Minibinder variants against the HTRA4 PDZ domain

The target was the PDZ domain of the human serine protease HTRA4. Its site spanned strands, helices and loops, mixing hydrophobic side chains with polar and charged ones.

Target sequence: LQMLSLTVPLSEELKMHYPDFPDVSSGVYVCKVVEGTAAQSSGLRDHDVIVNINGKPITTTTDVVKALDSDSLSMAVLRGKDNLLLTVIPET

Starting binder, 94 residues: SRVRRRTFRVLDADGREVEAVYMHDLDSGRSWVRLRVEGRGPDYIPAPGATDRHIDEMFDIVREYAGGGRSQAEIRDALFDYVAEHMPEAMVPL

Predicted starting complex, target first:
Amino acid sequence: LQMLSLTVPLSEELKMHYPDFPDVSSGVYVCKVVEGTAAQSSGLRDHDVIVNINGKPITTTTDVVKALDSDSLSMAVLRGKDNLLLTVIPET
Amino acid sequence: SRVRRRTFRVLDADGREVEAVYMHDLDSGRSWVRLRVEGRGPDYIPAPGATDRHIDEMFDIVREYAGGGRSQAEIRDALFDYVAEHMPEAMVPL
């Protein structure tokens, strides 16, 4: 999984070029979901914005990395105008 | 916020401008490449710890693929593969 912390300038540029991009300026933007990974299997997609994992707000890529300490991730994502809840089981 | 930039531009095989901009945010220390073919929305490739050599090689990929008639998505995927191989800290095991 390759990702960037969303910032106000990044969100403004994404909204300008992608009309359905979520109306948020905080979270973690998914740049690339790698094929054959738990992220792909769980339904995570490129251009999703991760906003919460296991009840904790996600604002930086470090927040996502810290969440990997859990055996199971309940991931709240914004996808266009949709709010999704994905279950991600990290592979060992 | 303060962002350092290196910009590369080339015409692709169809005469469209391809722009790749390396960006480094001095406040956060984060780095990425913004890739854009004329008339399309940008793609963003995280590039943590990219050296000048990494940036040169990523721009060489852009030049080669654009000249070879590859789409923005193909160029983007080649850059993601390059980052995965040479900057493993960009990869979150998820």

All structures and outcomes here were computed from a model, so they are plausible but experimentally untested. Every change was made to the binder, and each mutant was built on the current lead, initially the starting design.

Mutant 1. Y44R and L94F replaced a strand tyrosine that contacted target L4, L10, L14 and Y29 and hydrogen-bonded to E13, and a terminal leucine nestled among target L1, L68, L73, V88 and P90. Predicted affinity trailed far behind the current lead's. No reliable pose emerged, and either change could have been responsible.

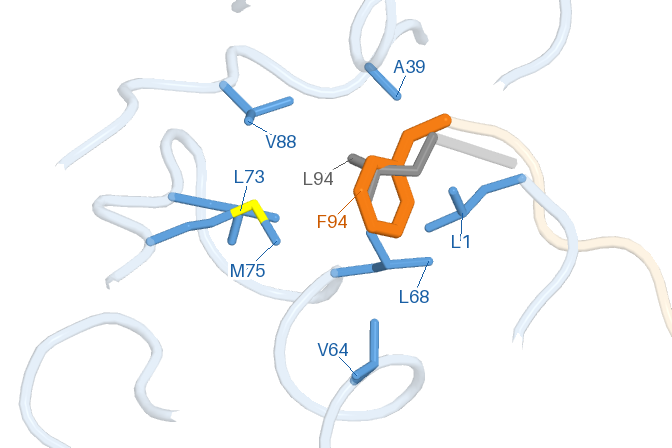
L94F near target L1, L68, L73 and V88, with the old side chain gray, the new one orange and target residues blue. In every panel, a dashed line is a polar contact in that particular model; only those that persist from model to model count as bonds in the text.

Mutant 2. G41P replaced a loop glycine whose backbone hydrogen-bonded to target Y18. This binder was predicted to bind about as strongly as the current lead. Proline rested against Y18 instead, while binder P42 lost its packing there, suggesting an even trade.

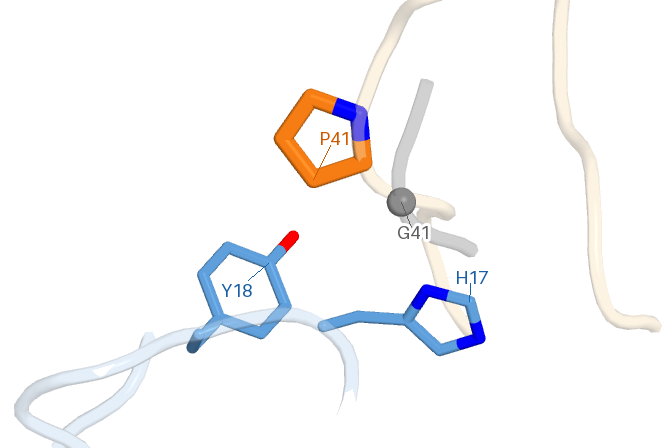
G41P beside target H17 and Y18.

Mutant 3. G41P returned with D43N, at a strand position that grazed target H47, and R76A, at a helix position without lasting target contact. Modelled engagement intensified, and this became the current lead. P41 again met target Y18, but neither N43 nor A76 held a contact. Since G41P alone was neutral, the gain probably needed one or both added changes, for reasons the contacts did not reveal.

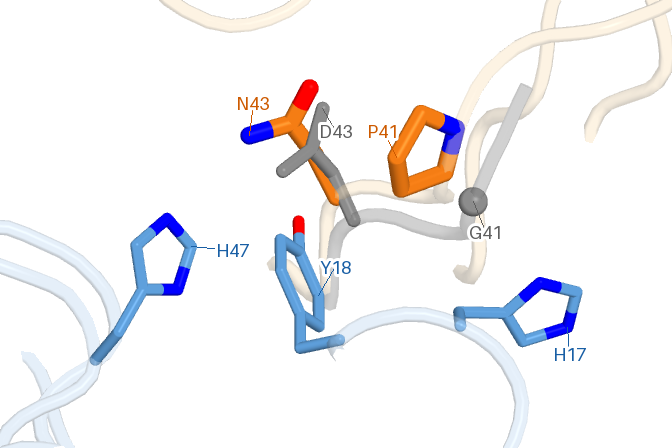
G41P and D43N with target H17, Y18 and H47.

Mutant 4. V83S and M91Y altered a helix valine that brushed target Q2 and a loop methionine that lay against it. Predicted binding improved, and both changes were carried forward. S83 stayed marginal, and Y91 skimmed target L1, Q2, V34 and T37. Binder F80 gained a backbone hydrogen bond to target Q2, while binder L94 regained target V88 but lost a backbone bond to T37. These indirect shifts may have helped, though neither change was isolated.

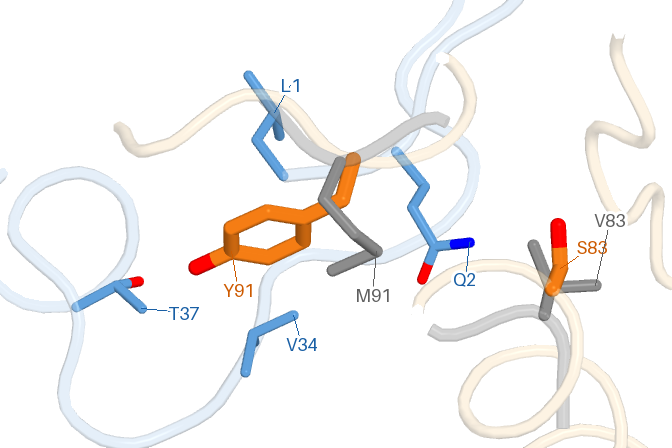
M91Y and V83S near target L1, Q2, V34 and T37.

Mutant 5. D77Q, A90R and L94Q replaced, respectively, a helix aspartate salt-bridged to target K32, a loop alanine bordering target L1 and Q2, and the leucine in the target's L68 pocket. Computed affinity fell far short of the current lead's. The binder could not be placed confidently. Losing a charge pair and putting an amide among hydrocarbons were both plausible costs.

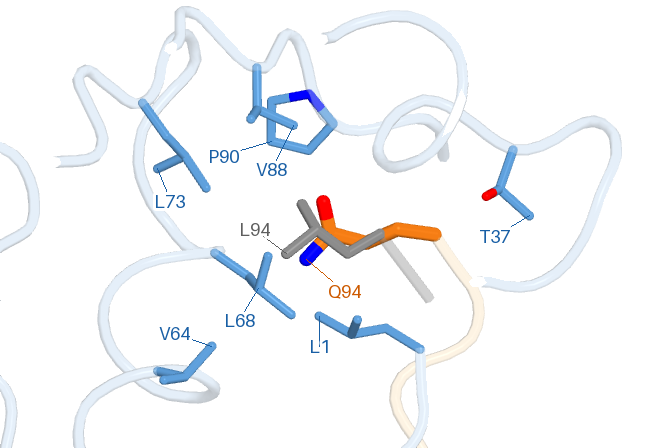
L94Q among target L1, L68, L73, V88 and P90.

Mutant 6. P42S removed a loop proline that leaned on target H17 and made a backbone hydrogen bond to Y18. This binder was expected to bind far more weakly than the current lead. Serine kept the bond but lost the H17 contact. The proline ring probably supplied both packing and loop stiffness.

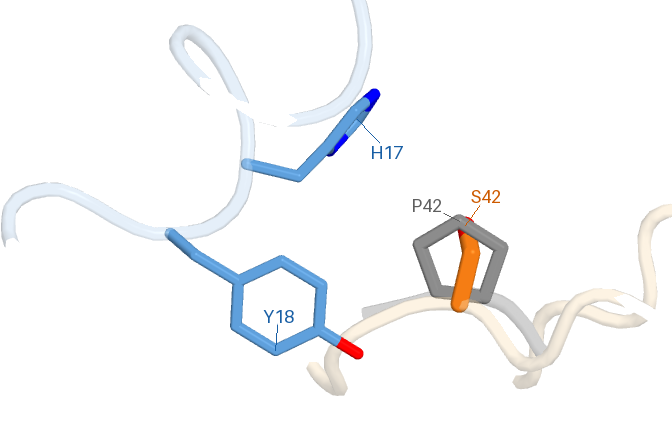
P42S next to target H17 and Y18.

Mutant 7. L94F, now alone, enlarged the residue seated among target L1, L68, L73, V88 and P90. Predicted engagement waned sharply. Phenylalanine kept those neighbors and also reached target A39, V64 and M75, so lost contacts were not the explanation. The rigid ring may have crowded a pocket better sized for leucine.

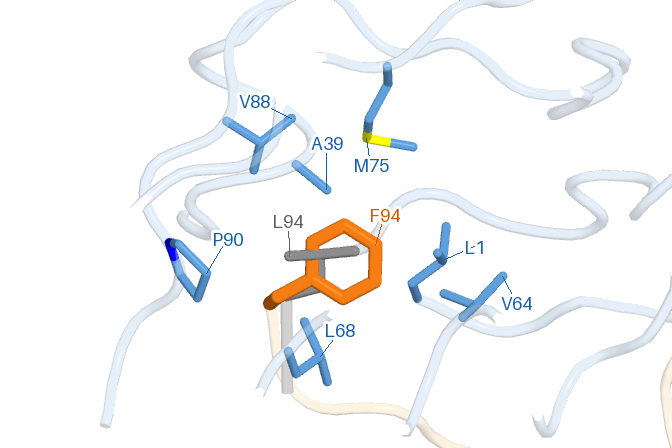
L94F with target L1, A39, V64, L68 and M75.

Mutant 8. R30Q replaced a strand arginine that, in the current lead, only grazed target S5 and T60. Modelled binding improved, and the mutant became the current lead. Glutamine settled against target S5 and hydrogen-bonded to its backbone. A shorter, neutral amide apparently suited this target strand better.

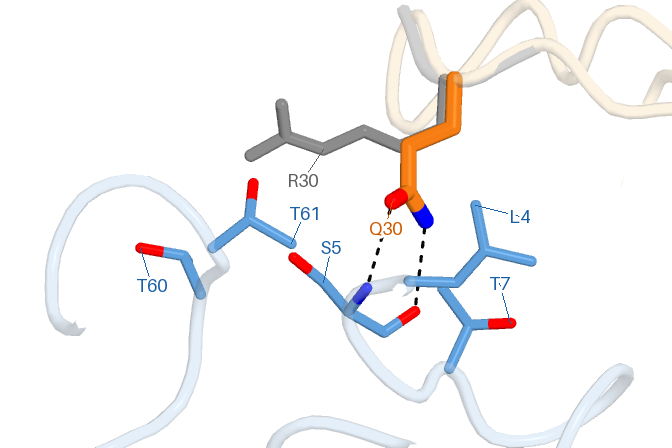
R30Q near target S5, T60 and T61.

Mutant 9. W32F shrank a strand aromatic that lay against target L4. Predicted affinity roughly equaled that of the current lead, which stayed in place. Phenylalanine still covered L4, now joined by binder Q30, suggesting that the smaller ring sufficed.

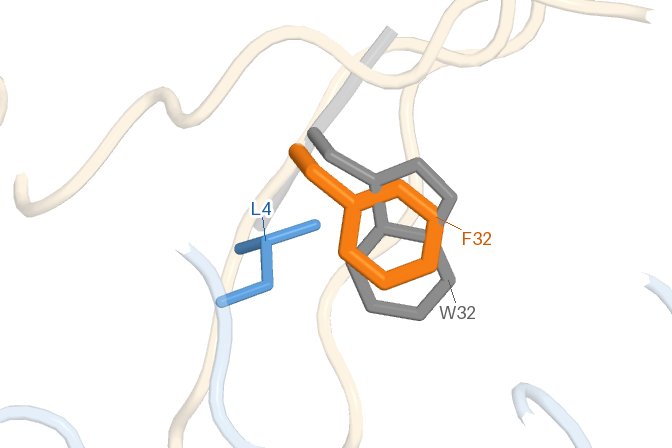
W32F beside target L4.

Mutant 10. Q30R, A84E and P93H changed the glutamine bonded to target S5, a helix alanine bordering target Q2 and a loop proline brushing target L68. This binder was predicted to bind more weakly than the current lead. Arginine bonded to S5 but no longer to its backbone, E84 and H93 remained peripheral, and binder P46 lost target M3. Undoing R30Q probably contributed, although the other changes could also have mattered.

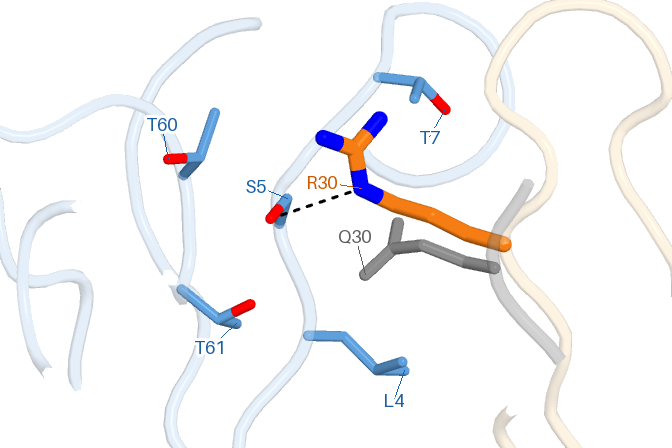
Q30R with target L4, S5 and T61.

Mutant 11. E64R and Y91E replaced a helix glutamate lacking stable target contact and the loop tyrosine, which by then rested on target V34. Computed engagement persisted essentially unchanged, and neither change was kept. E91 lay against target Q2 instead, perhaps swapping one modest contact for another.

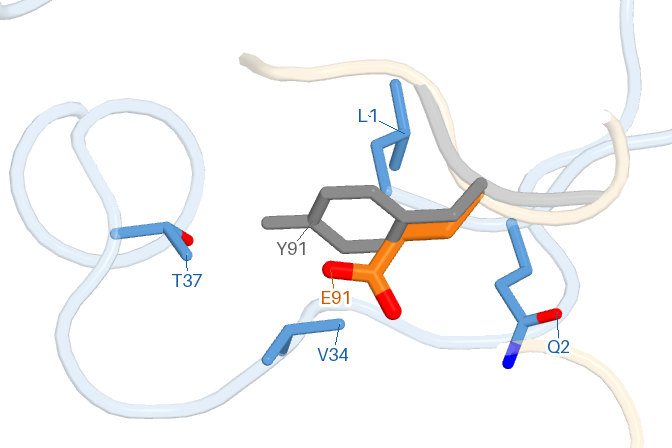
Y91E near target Q2 and V34.

Mutant 12. R34P and L94S removed a strand arginine salt-bridged to target E13 and the leucine contacting target L1, L68, L73 and V88. Predicted binding was impaired. Proline scarcely reached E13, and serine gave up the hydrophobic contacts while forming a main-chain hydrogen bond with target A38. Either loss could have mattered, as could proline's poor fit in strands.

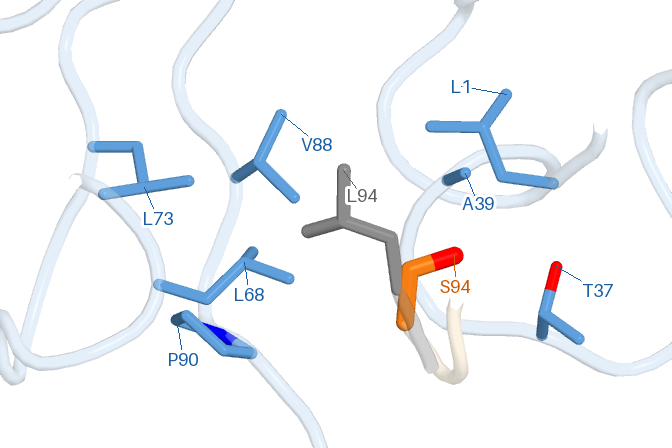
L94S among target L1, L68, L73 and V88.

Mutant 13. F80S replaced a helix phenylalanine that covered target Q2, C31 and K32 and made a backbone hydrogen bond to Q2. Expected affinity about matched that of the current lead, which was retained. Serine lost C31 but kept K32 and the backbone bond, and a further hydrogen bond to Q2 may have compensated.

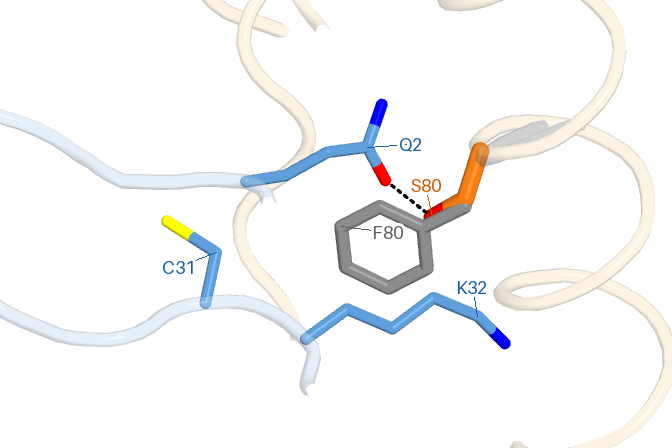
F80S beside target Q2, C31 and K32.

Mutant 14. S31A and F80Y altered a strand serine grazing target L4 and the same phenylalanine over target Q2, C31 and K32. This binder was modelled to bind about as strongly as the current lead and was not adopted. A31 remained marginal. Tyrosine kept the ring's contacts and hydrogen-bonded to the target C31 backbone, perhaps only repaying the cost of taking its hydroxyl out of water.

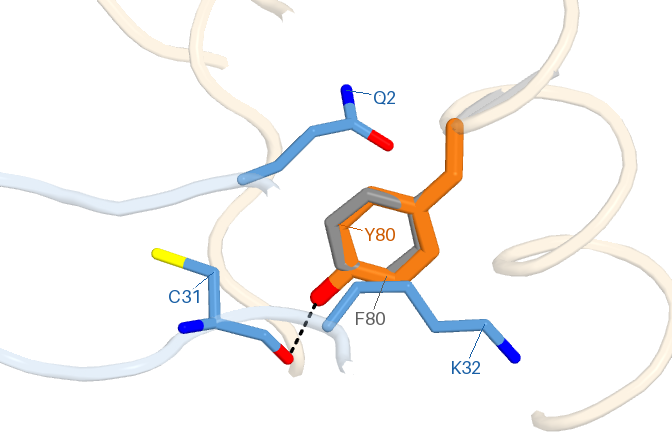
F80Y beside target Q2, C31 and K32.

Mutant 15. Q30R, P46I and A90E replaced the partner of target S5, a strand proline fitted against target Q2, M3, L4 and C31, and the alanine near target L1 and Q2. Predicted binding was severely impaired. Arginine switched to target T61, isoleucine lost M3 and C31, and glutamate found no steady partner. Binder F80 also lost its backbone bond to target Q2. A disturbed fit along that target strand was a likely cause, with no single change isolated.

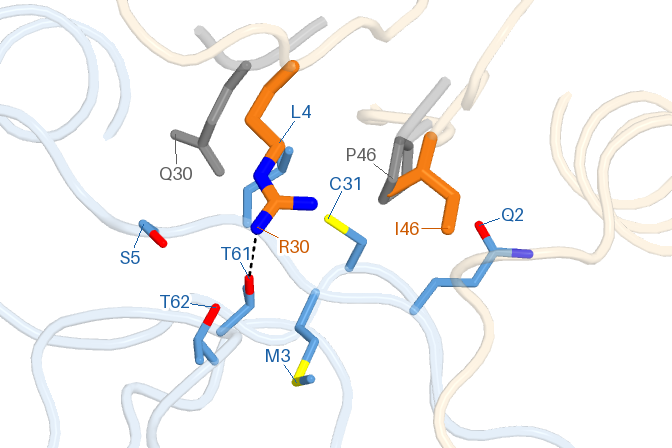
P46I and Q30R with target M3, S5, C31 and T61.

Mutant 16. D77Y replaced the aspartate paired with target K32. Modelled engagement held about level, and the current lead stood. Tyrosine lay along the lysine, so packing apparently made up for the salt bridge.

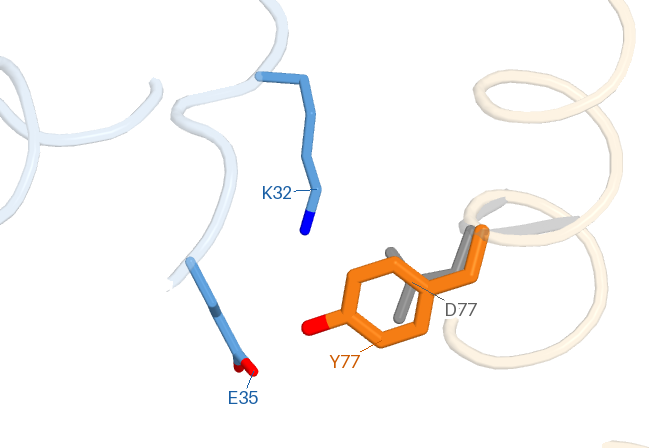
D77Y near target K32 and E35.

Mutant 17. A13R and G68R changed a loop alanine and a helix glycine, neither in sustained contact with the target. Predicted binding was preserved, and the changes were not kept. Neither arginine gained a contact, probably because both lay away from the interface.

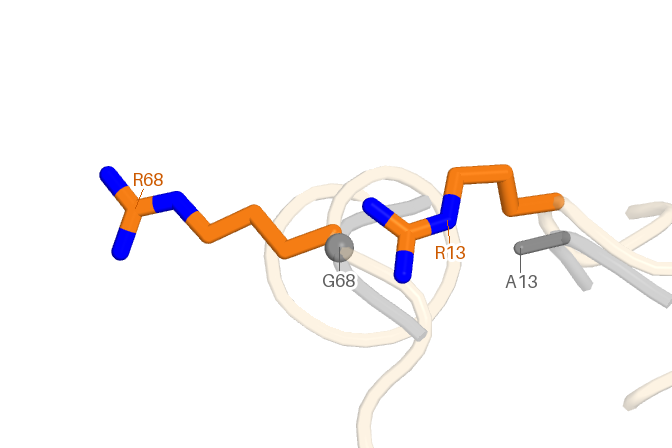
A13R and G68R, with no target residue close enough to be drawn.

The best design overall was mutant 8, which carried R30Q, G41P, D43N, R76A, V83S and M91Y. It had a confidently modelled interface and was predicted to bind far better than the start.

Final sequence: SRVRRRTFRVLDADGREVEAVYMHDLDSGQSWVRLRVEGRPPNYIPAPGATDRHIDEMFDIVREYAGGGRSQAEIADALFDYSAEHMPEAYVPL

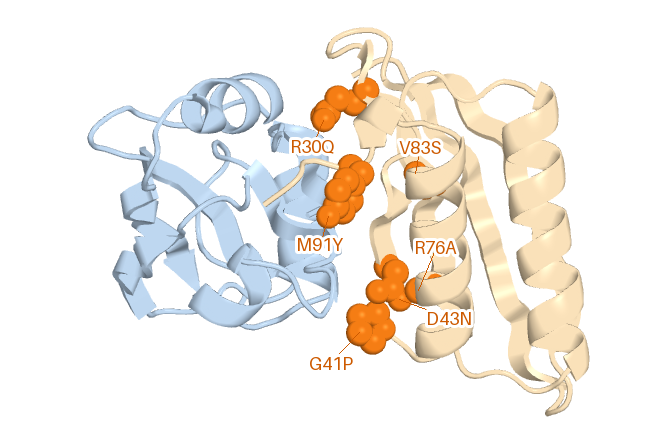
The final complex, with the target pale blue, the binder pale orange and side chains that differ from the start as orange spheres.

The predictions favored a binder with leucine at 94 for the pocket of target L1, L68, L73 and V88, proline at 42 against target H17, and glutamine at 30 for the target S5 backbone. Single changes supported each of these. They also favored keeping binder Y44 against target L10, E13, L14 and Y29, binder P46 against target M3 and C31, and binder R34 paired with target E13, although that evidence came only from combined changes. Binder V92, whose backbone paired with target L1, was never varied.

Other binder positions were more permissive: 32 accepted either aromatic tried, 77 aspartate or tyrosine, and 80 an aromatic or serine. The predictions disfavored serine at 42, arginine at 30, a bulky ring at 94 and, less certainly, polar residues there. Extra contacts alone did not ensure stronger predicted binding.